Q: What is the target?

A: The protein component of ribonuclease P from Gammaproteobacteria, part of the enzyme that trims precursor tRNAs. The site spans a sheet, neighboring helices and a lysine-rich loop. All structures and binding outcomes here are computed, with nothing measured in an assay.

Q: The target sequence is: MPTKNKNNSLVECASLKKKNRLLDKKKFDSVFQSPSKTSDKYFTLLFCKNNKSYSRLGLVISKKKCKLAVNRNKIKRIIRESFRTNKNSLNGYDVVVLNKHTTYNGDSSMLRKSLKNHWQKIQG

The starting minibinder, our first incumbent, is: EEEEEEEEAEVEEGEGGGEYTIEMSDKQHKLLMRAIDMLVYALKNVKSEEDKEELREAMGILLSGASKREIREIIKYLKELIEEINQ

In silico complex, binder last:
Amino acid sequence: MPTKNKNNSLVECASLKKKNRLLDKKKFDSVFQSPSKTSDKYFTLLFCKNNKSYSRLGLVISKKKCKLAVNRNKIKRIIRESFRTNKNSLNGYDVVVLNKHTTYNGDSSMLRKSLKNHWQKIQG
Amino acid sequence: EEEEEEEEAEVEEGEGGGEYTIEMSDKQHKLLMRAIDMLVYALKNVKSEEDKEELREAMGILLSGASKREIREIIKYLKELIEEINQ
Repeated sequence: MPTKNKNNSLVECASLKKKNRLLDKKKFDSVFQSPSKTSDKYFTLLFCKNNKSYSRLGLVISKKKCKLAVNRNKIKRIIRESFRTNKNSLNGYDVVVLNKHTTYNGDSSMLRKSLKNHWQKIQG
Repeated sequence: EEEEEEEEAEVEEGEGGGEYTIEMSDKQHKLLMRAIDMLVYALKNVKSEEDKEELREAMGILLSGASKREIREIIKYLKELIEEINQ
């Protein structure tokens, strides 16, 4: 069956036909199929139940021009630490965390509080 | 008019296979966040499985470090689809 996509509009993103990084690895298929979203000042999280007894984490981090790599590493470490300490209650979920620009100006306690609120929303 | 990103997204997989990380420019990231908002809305509202599959593939591209150009093309597609949904 031909699709209704004129001029192969998604195929115009040539990477759709050749995009195989996440799709070929099948690591986050559940997030792709039926994502839910929670967002606040610091983060947006995409999440979905998976068919596994464990949880998975993806991070999408903005490289702000005026910030050093050490600042990005701090944000990543805070996200990873928060995920790890909540991992048991997140089993069965794939979660992708995207930072917002404001995370570069937030102190660590505010970022951790934001993440904890998000984890609670995912858990229900 | 096309502009190439000064830096492309960098993708790293974590140890053990249960984690990945993408780093991208602030401009690319802003476009990505907009595309994700539109895509999540579209996924909740389309009826055909064909559209759902295309949206799922688009999400995979967005979350795999899509270039600025690819994100803009996805946004264009999403605008048209959302206009149909809202009819």

How do they meet?

A: The binder's second strand pairs with the target's backbone from Leu57 to Lys63, while its helices cover target Phe32, Leu46 and Leu98.

Q: Round one is Asp26Glu, in the binder's second helix. Asp26 hydrogen-bonds to target Ser62. Would you keep the variant or drop it?

A: Either way; predicted binding hardly shifts, so the incumbent stays. The longer acid trades Ser62 for a backbone hydrogen bond with target Lys63, apparently an even exchange.

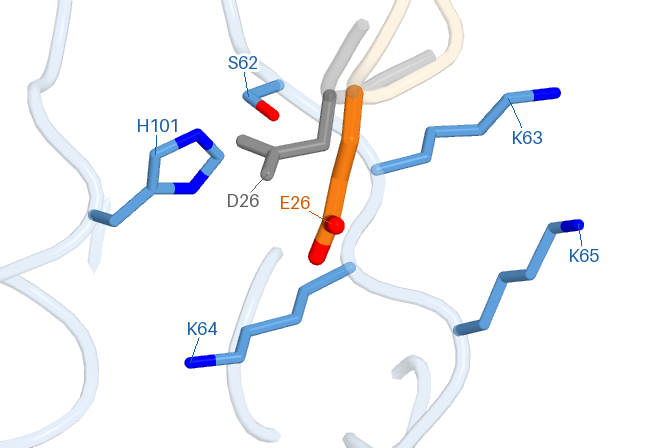
Asp26Glu near target Ser62 and Lys63, with the old side chain gray, the new one orange and target residues blue. Dashes in these pictures mark polar contacts in a single prediction; only those that persist from model to model count as bonds in the text.

Q: Val11, in the first strand, has no consistent target contact. Would the binder bind better or worse after Val11Glu?

A: Far worse, by prediction, and the edit is dropped. No reliable bound arrangement emerges. Lost contacts cannot explain this; perhaps valine, a good strand former, supports the binder's fold.

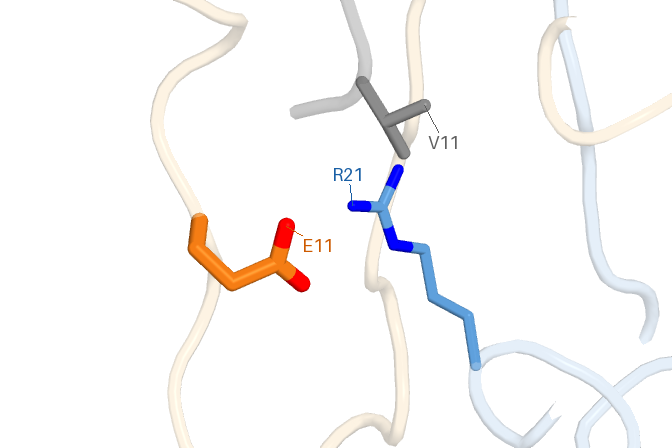
Val11Glu, overlaid on the earlier design's pose, near target Arg21.

Q: Gly60, in the third helix, only grazes target Phe32. Does Gly60Tyr improve binding, or is it a liability?

A: It improves predicted binding and becomes the incumbent. Tyrosine lies against target Arg21, Lys25 and Phe32 and hydrogen-bonds to the Leu23 backbone. Its ring probably fills space that glycine leaves empty, and binder Glu57 also gains a salt bridge to target Lys25.

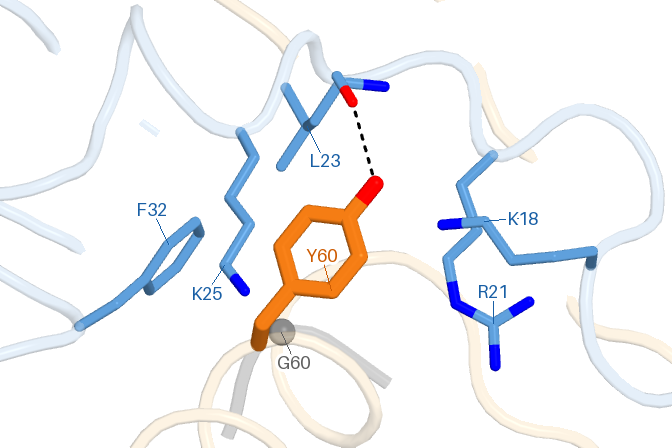
Gly60Tyr among target Arg21, Leu23, Lys25 and Phe32.

Q: His29, in the second helix, touches target Ser62 and hydrogen-bonds to the Asn99 backbone; loop residue Val46 has no regular partner. His29Phe/Val46Thr would impair recognition of the target. True?

A: Not true; modelled recognition stays steady, and the incumbent remains. Phenylalanine gives up the hydrogen bond but rests on target Val60, Ser62, Leu98 and Asn99, while Thr46 finds no partner. Gains and losses may cancel.

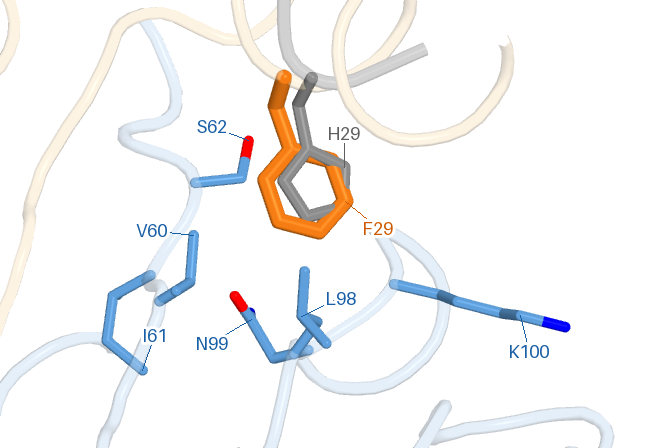
His29Phe near target Val60, Ser62, Leu98 and Asn99.

Q: Glu12, in the first strand, brushes target Leu22, and Glu70, in the fourth helix, forms a salt bridge with target Arg21. Does Glu12Val/Glu70Phe reduce affinity?

A: Yes, predicted affinity decreases, so the pair is discarded. Val12 makes no lasting contact and Phe70 meets target Cys13. Losing the salt bridge is a plausible cause, though neither edit is tried alone.

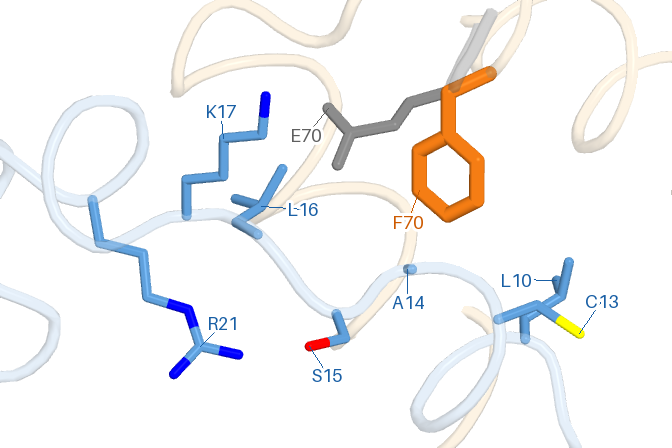
Glu70Phe near target Cys13, Leu16 and Arg21.

Q: Leu63, in the third helix, nestles against target Phe32, Leu46 and Val96. Does Leu63Thr hurt binding?

A: Yes, it hurts computed binding and is rejected. Of those partners, threonine keeps only Val96. It is probably too short and polar for this hydrophobic patch.

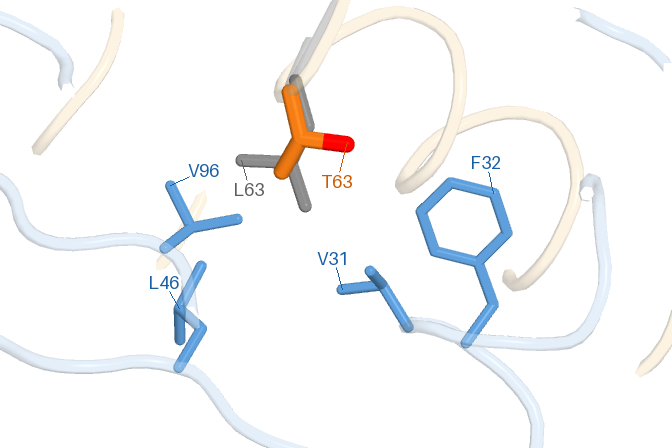
Leu63Thr facing target Phe32, Leu46 and Val96.

Q: Next is His29Phe/Leu43Gln, both in the second helix. His29 still contacts target Ser62 and Asn99, and Leu43 skims target Gln33 and Pro35. Keep or drop?

A: Keep it; predicted binding improves, making this the incumbent. Phe29 again covers target Val60 and Leu98, and Gln43 hydrogen-bonds to the backbone of target Phe32 and Gln33, which leucine's side chain cannot do. Binder Arg56 also pairs with target Asp29. The earlier Phe29 pairing was neutral, which hints at Gln43 without isolating it.

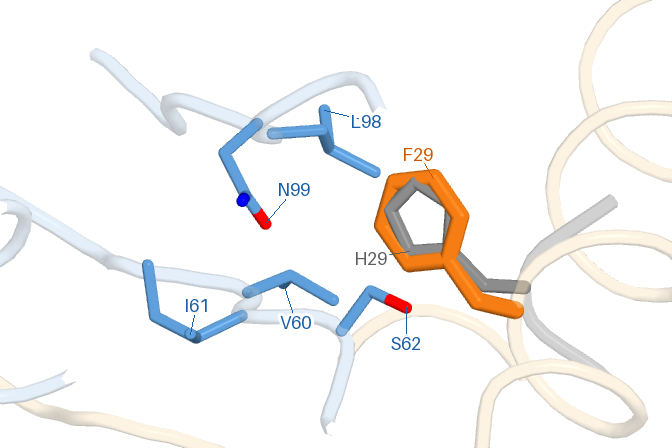
His29Phe beside target Val60, Ser62, Leu98 and Asn99.

Q: Phe29 now lies on that patch, and Tyr60 on target Arg21, Leu23, Lys25 and Phe32. Better or worse after Phe29His/Tyr60Gly?

A: Much worse in the prediction, so both aromatics stay. Histidine regains its bond to target Asn99 but loses Val60 and Leu98, and glycine merely grazes target Asp24. Shedding packing in two places likely accounts for it, in unknown shares.

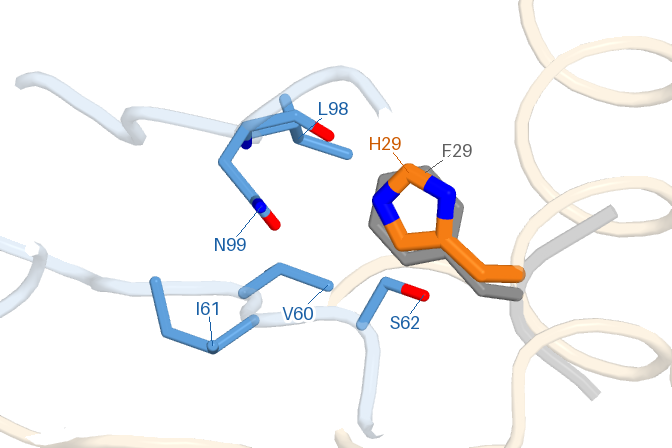
Phe29His near target Val60, Ser62, Leu98 and Asn99.

Q: In the third helix, Glu57 touches target Leu10 and pairs with Lys25, while Leu63 sits on target Phe32, Leu46 and Val96. Is Glu57Leu/Leu63Lys an improvement or a liability?

A: A large predicted liability, and it is dropped. Leu57 touches target Asn20, with the salt bridge gone. Lys63 reaches target Phe28 and Phe32 but leaves Leu46 and Val96. Removing an acid beside lysine and putting a charge into a greasy patch could each be costly.

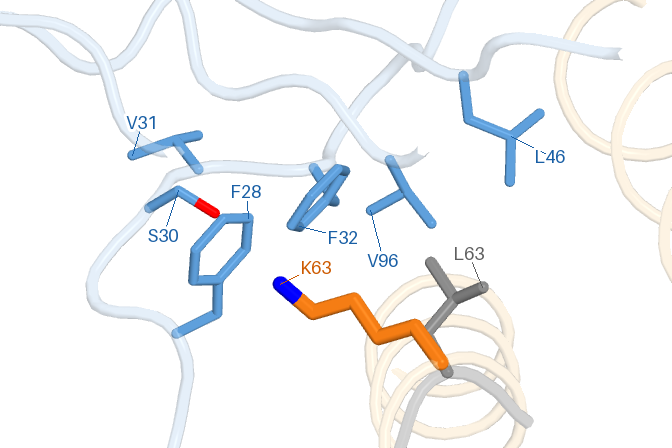
Leu63Lys among target Phe28, Phe32, Leu46 and Val96.

Q: On the same helix, Met59 leans on target Phe32 and Ser64 on target Arg21. Met59Leu/Ser64His would impair recognition. True?

A: True, modelled recognition is badly impaired, and the incumbent stands. Leu59 contacts target Phe32 and Pro35, and His64 target Leu22 and Phe28, but the binder shifts and its Gln43 loses its backbone bonds. The new shapes may pry it out of position.

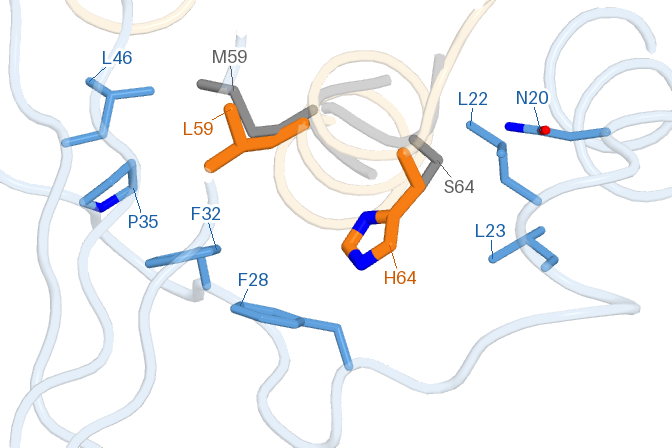
Met59Leu/Ser64His near target Leu22, Phe28, Phe32 and Pro35.

Q: Tyr60 spans target Arg21, Leu23, Lys25 and Phe32, with Ser64 also on Arg21. Does Tyr60Glu/Ser64Gln reduce affinity?

A: Yes, predicted affinity falls sharply, so neither is kept. Glu60 retains only target Lys25 and Phe32, Gln64 just brushes Phe32, and binder Glu57 loses its salt bridge. An acid seems a poor substitute for the ring even among basic neighbors, although Gln64 may share the blame.

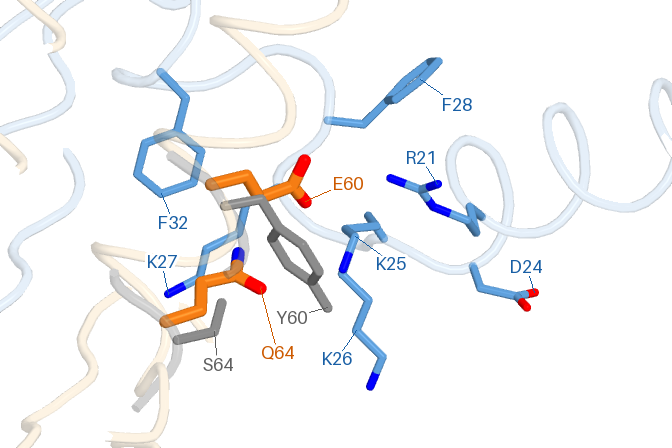
Tyr60Glu/Ser64Gln near target Arg21, Lys25 and Phe32.

Q: Phe29 covers target Val60, Ser62, Leu98 and Asn99; Glu80, in the fourth helix, has no stable contact. Does Phe29Ile/Glu80Asp hurt binding?

A: No, computed binding is essentially unchanged, as is the incumbent. Ile29 keeps target Val60 and Ser62, binder Leu32 picks up target Leu98, and Asp80 grazes target Asn8. A ring is apparently optional at 29.

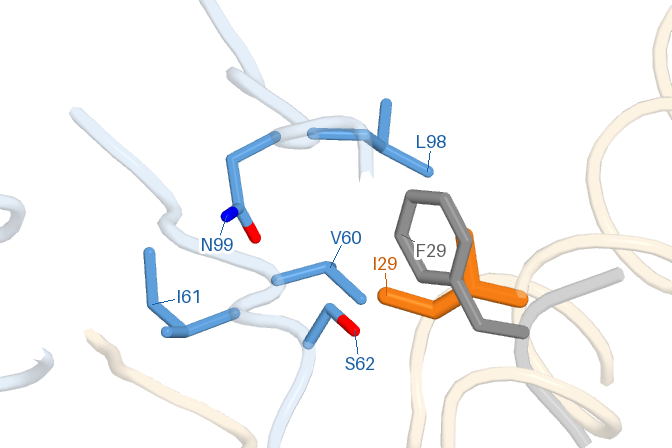
Phe29Ile near target Val60, Ser62 and Leu98.

Q: Ile22, in the second strand, makes backbone hydrogen bonds with target Leu59 and Ile61. Asp26 bonds to target Ser62 and the Lys63 backbone. Would you keep Ile22Val/Asp26Glu?

A: Yes; predicted binding improves, and this is the new incumbent. Val22 preserves the strand pairing and touches target Val60, which binder Met24 releases. Glu26 keeps only the Lys63 bond. Asp26Glu alone was neutral in an earlier design, but these small contact changes do not explain the gain.

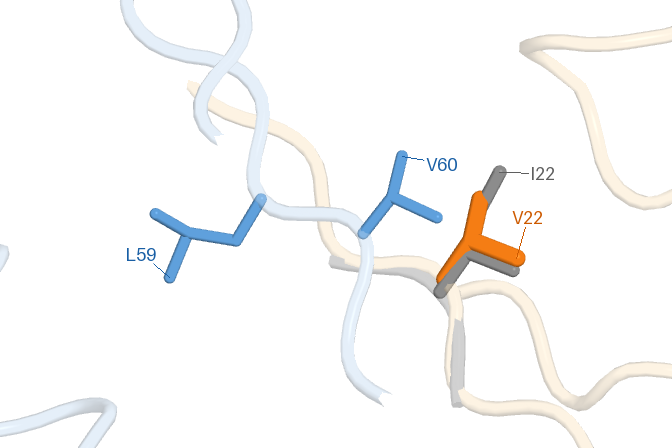
Ile22Val beside target Leu59 and Val60.

Q: Tyr60 rests on target Arg21, Leu23, Lys25 and Phe32 and bonds to the Leu23 backbone. Better or worse after Tyr60Val?

A: Far worse, according to the prediction, so tyrosine stays. Valine reaches only target Leu23, without the hydrogen bond. This single edit suggests that hydrophobicity is not enough here and that tyrosine's reach matters.

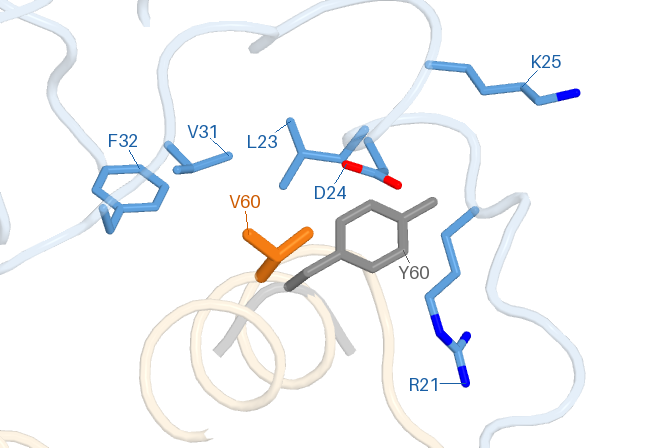
Tyr60Val near target Arg21, Leu23, Lys25 and Phe32.

Q: Val22 pairs with target Leu59 and Ile61 and touches Val60. Does Val22Ala help, or is it a liability?

A: Neither; it is predicted to be neutral, and valine remains. The backbone bonds survive, and binder Met24 takes over target Val60. This position seems to contribute mainly through its backbone.

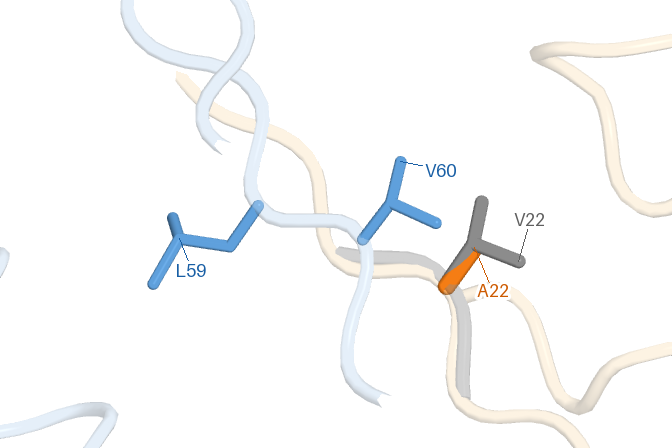
Val22Ala beside target Leu59 and Val60.

Q: Glu13, in the first strand, lies against target Leu22. Glu13Val would impair recognition. True?

A: Not true; predicted recognition improves, and the variant becomes the incumbent. Valine touches the same leucine, probably a better match for a nonpolar neighbor and for a strand. Elsewhere, binder Glu54 swaps a hydrogen bond to target Ser9 for a salt bridge with Lys17.

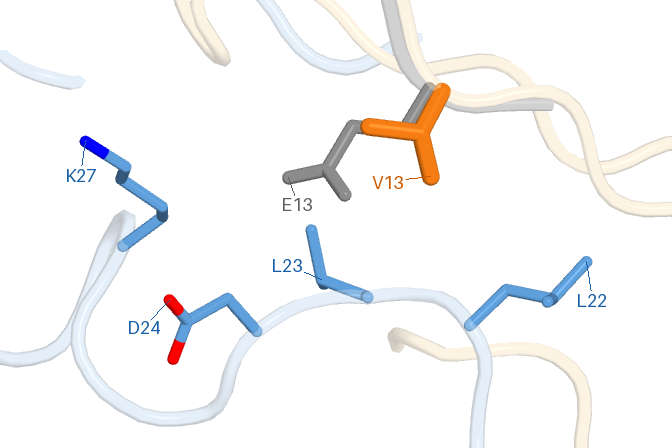
Glu13Val near target Leu22 and Lys27.

Q: Glu54, in the third helix, has that salt bridge and touches target Leu10. Does Glu54Thr reduce affinity?

A: No, modelled affinity seems steady, and the incumbent stays. Threonine keeps Leu10 and loses Lys17, so that bridge appears dispensable.

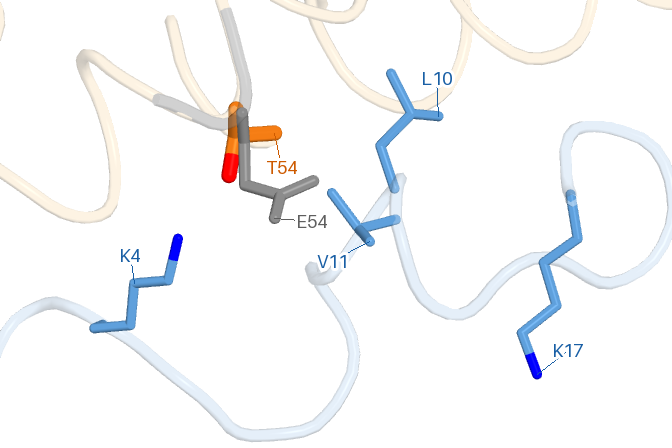
Glu54Thr near target Leu10 and Lys17.

Q: Leu81, in the fourth helix, has no persistent target contact. Does Leu81Ala hurt binding?

A: No, predicted binding is about the same, and the edit is not adopted. Alanine has no partner either, so the position likely contributes little to the interface.

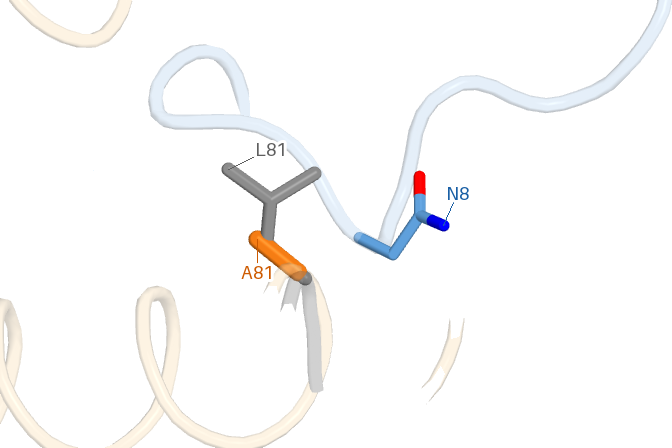
Leu81Ala near target Asn8.

Q: Ile36, in the second helix, sits against target Leu46. Keep or drop Ile36Arg?

A: Drop it; predicted binding suffers greatly, and no dependable bound structure emerges. A long, charged side chain probably cannot be accommodated against this hydrophobic surface.

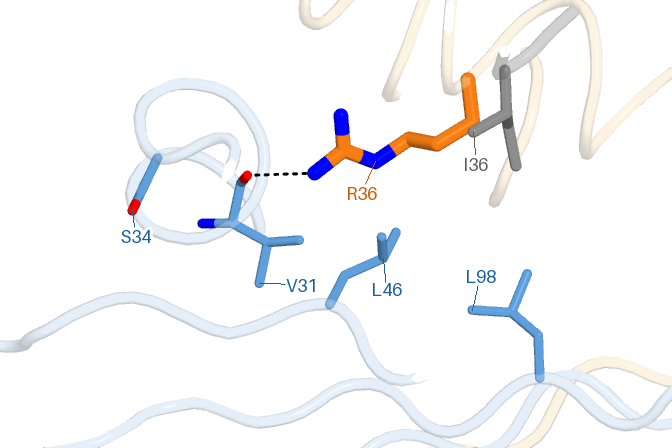
Ile36Arg near target Val31, Leu46 and Leu98.

Q: Which design is best overall?

A: The one carrying Glu13Val/Ile22Val/Asp26Glu/His29Phe/Leu43Gln/Gly60Tyr. It is predicted to bind far better than the start, with a confidently modelled interface.

Its sequence is: EEEEEEEEAEVEVGEGGGEYTVEMSEKQFKLLMRAIDMLVYAQKNVKSEEDKEELREAMYILLSGASKREIREIIKYLKELIEEINQ

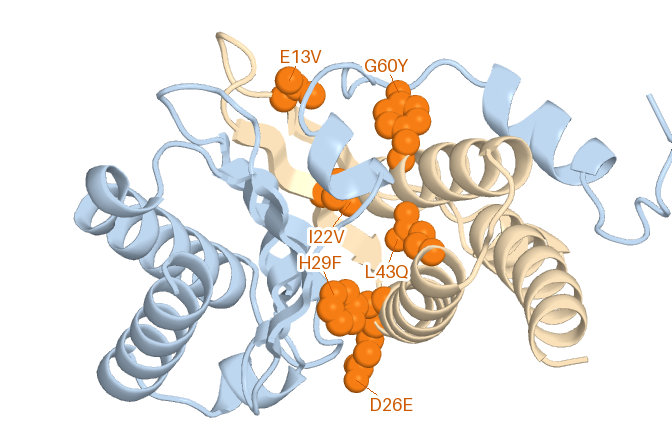
The final complex, with the target pale blue, the binder pale orange and the side chains that differ from the start as orange spheres.

Q: What does this target want from a binder?

A: The predictions favor a strand, binder residues 18 to 24, paired with target Leu57 to Lys63, with hydrophobic packing alongside. They favor Tyr60 reaching from target Phe32 to the Arg21–Lys25 loop, Leu63 and Ile36 over target Leu46, and valines at 11 and 13 beside target Leu22. Position 29 accepts phenylalanine or isoleucine against target Val60, and the best design has Gln43 bonding to exposed target backbone.

Acids such as binder Glu57 and Glu70 complement the target's basic residues and look worth keeping, though each is replaced only in a paired edit. Binder positions 22, 54 and 81 tolerate smaller side chains. The predictions disfavor shrinking Tyr60, making 63 polar, placing charge at 11 or 36, and combining Leu59 with His64.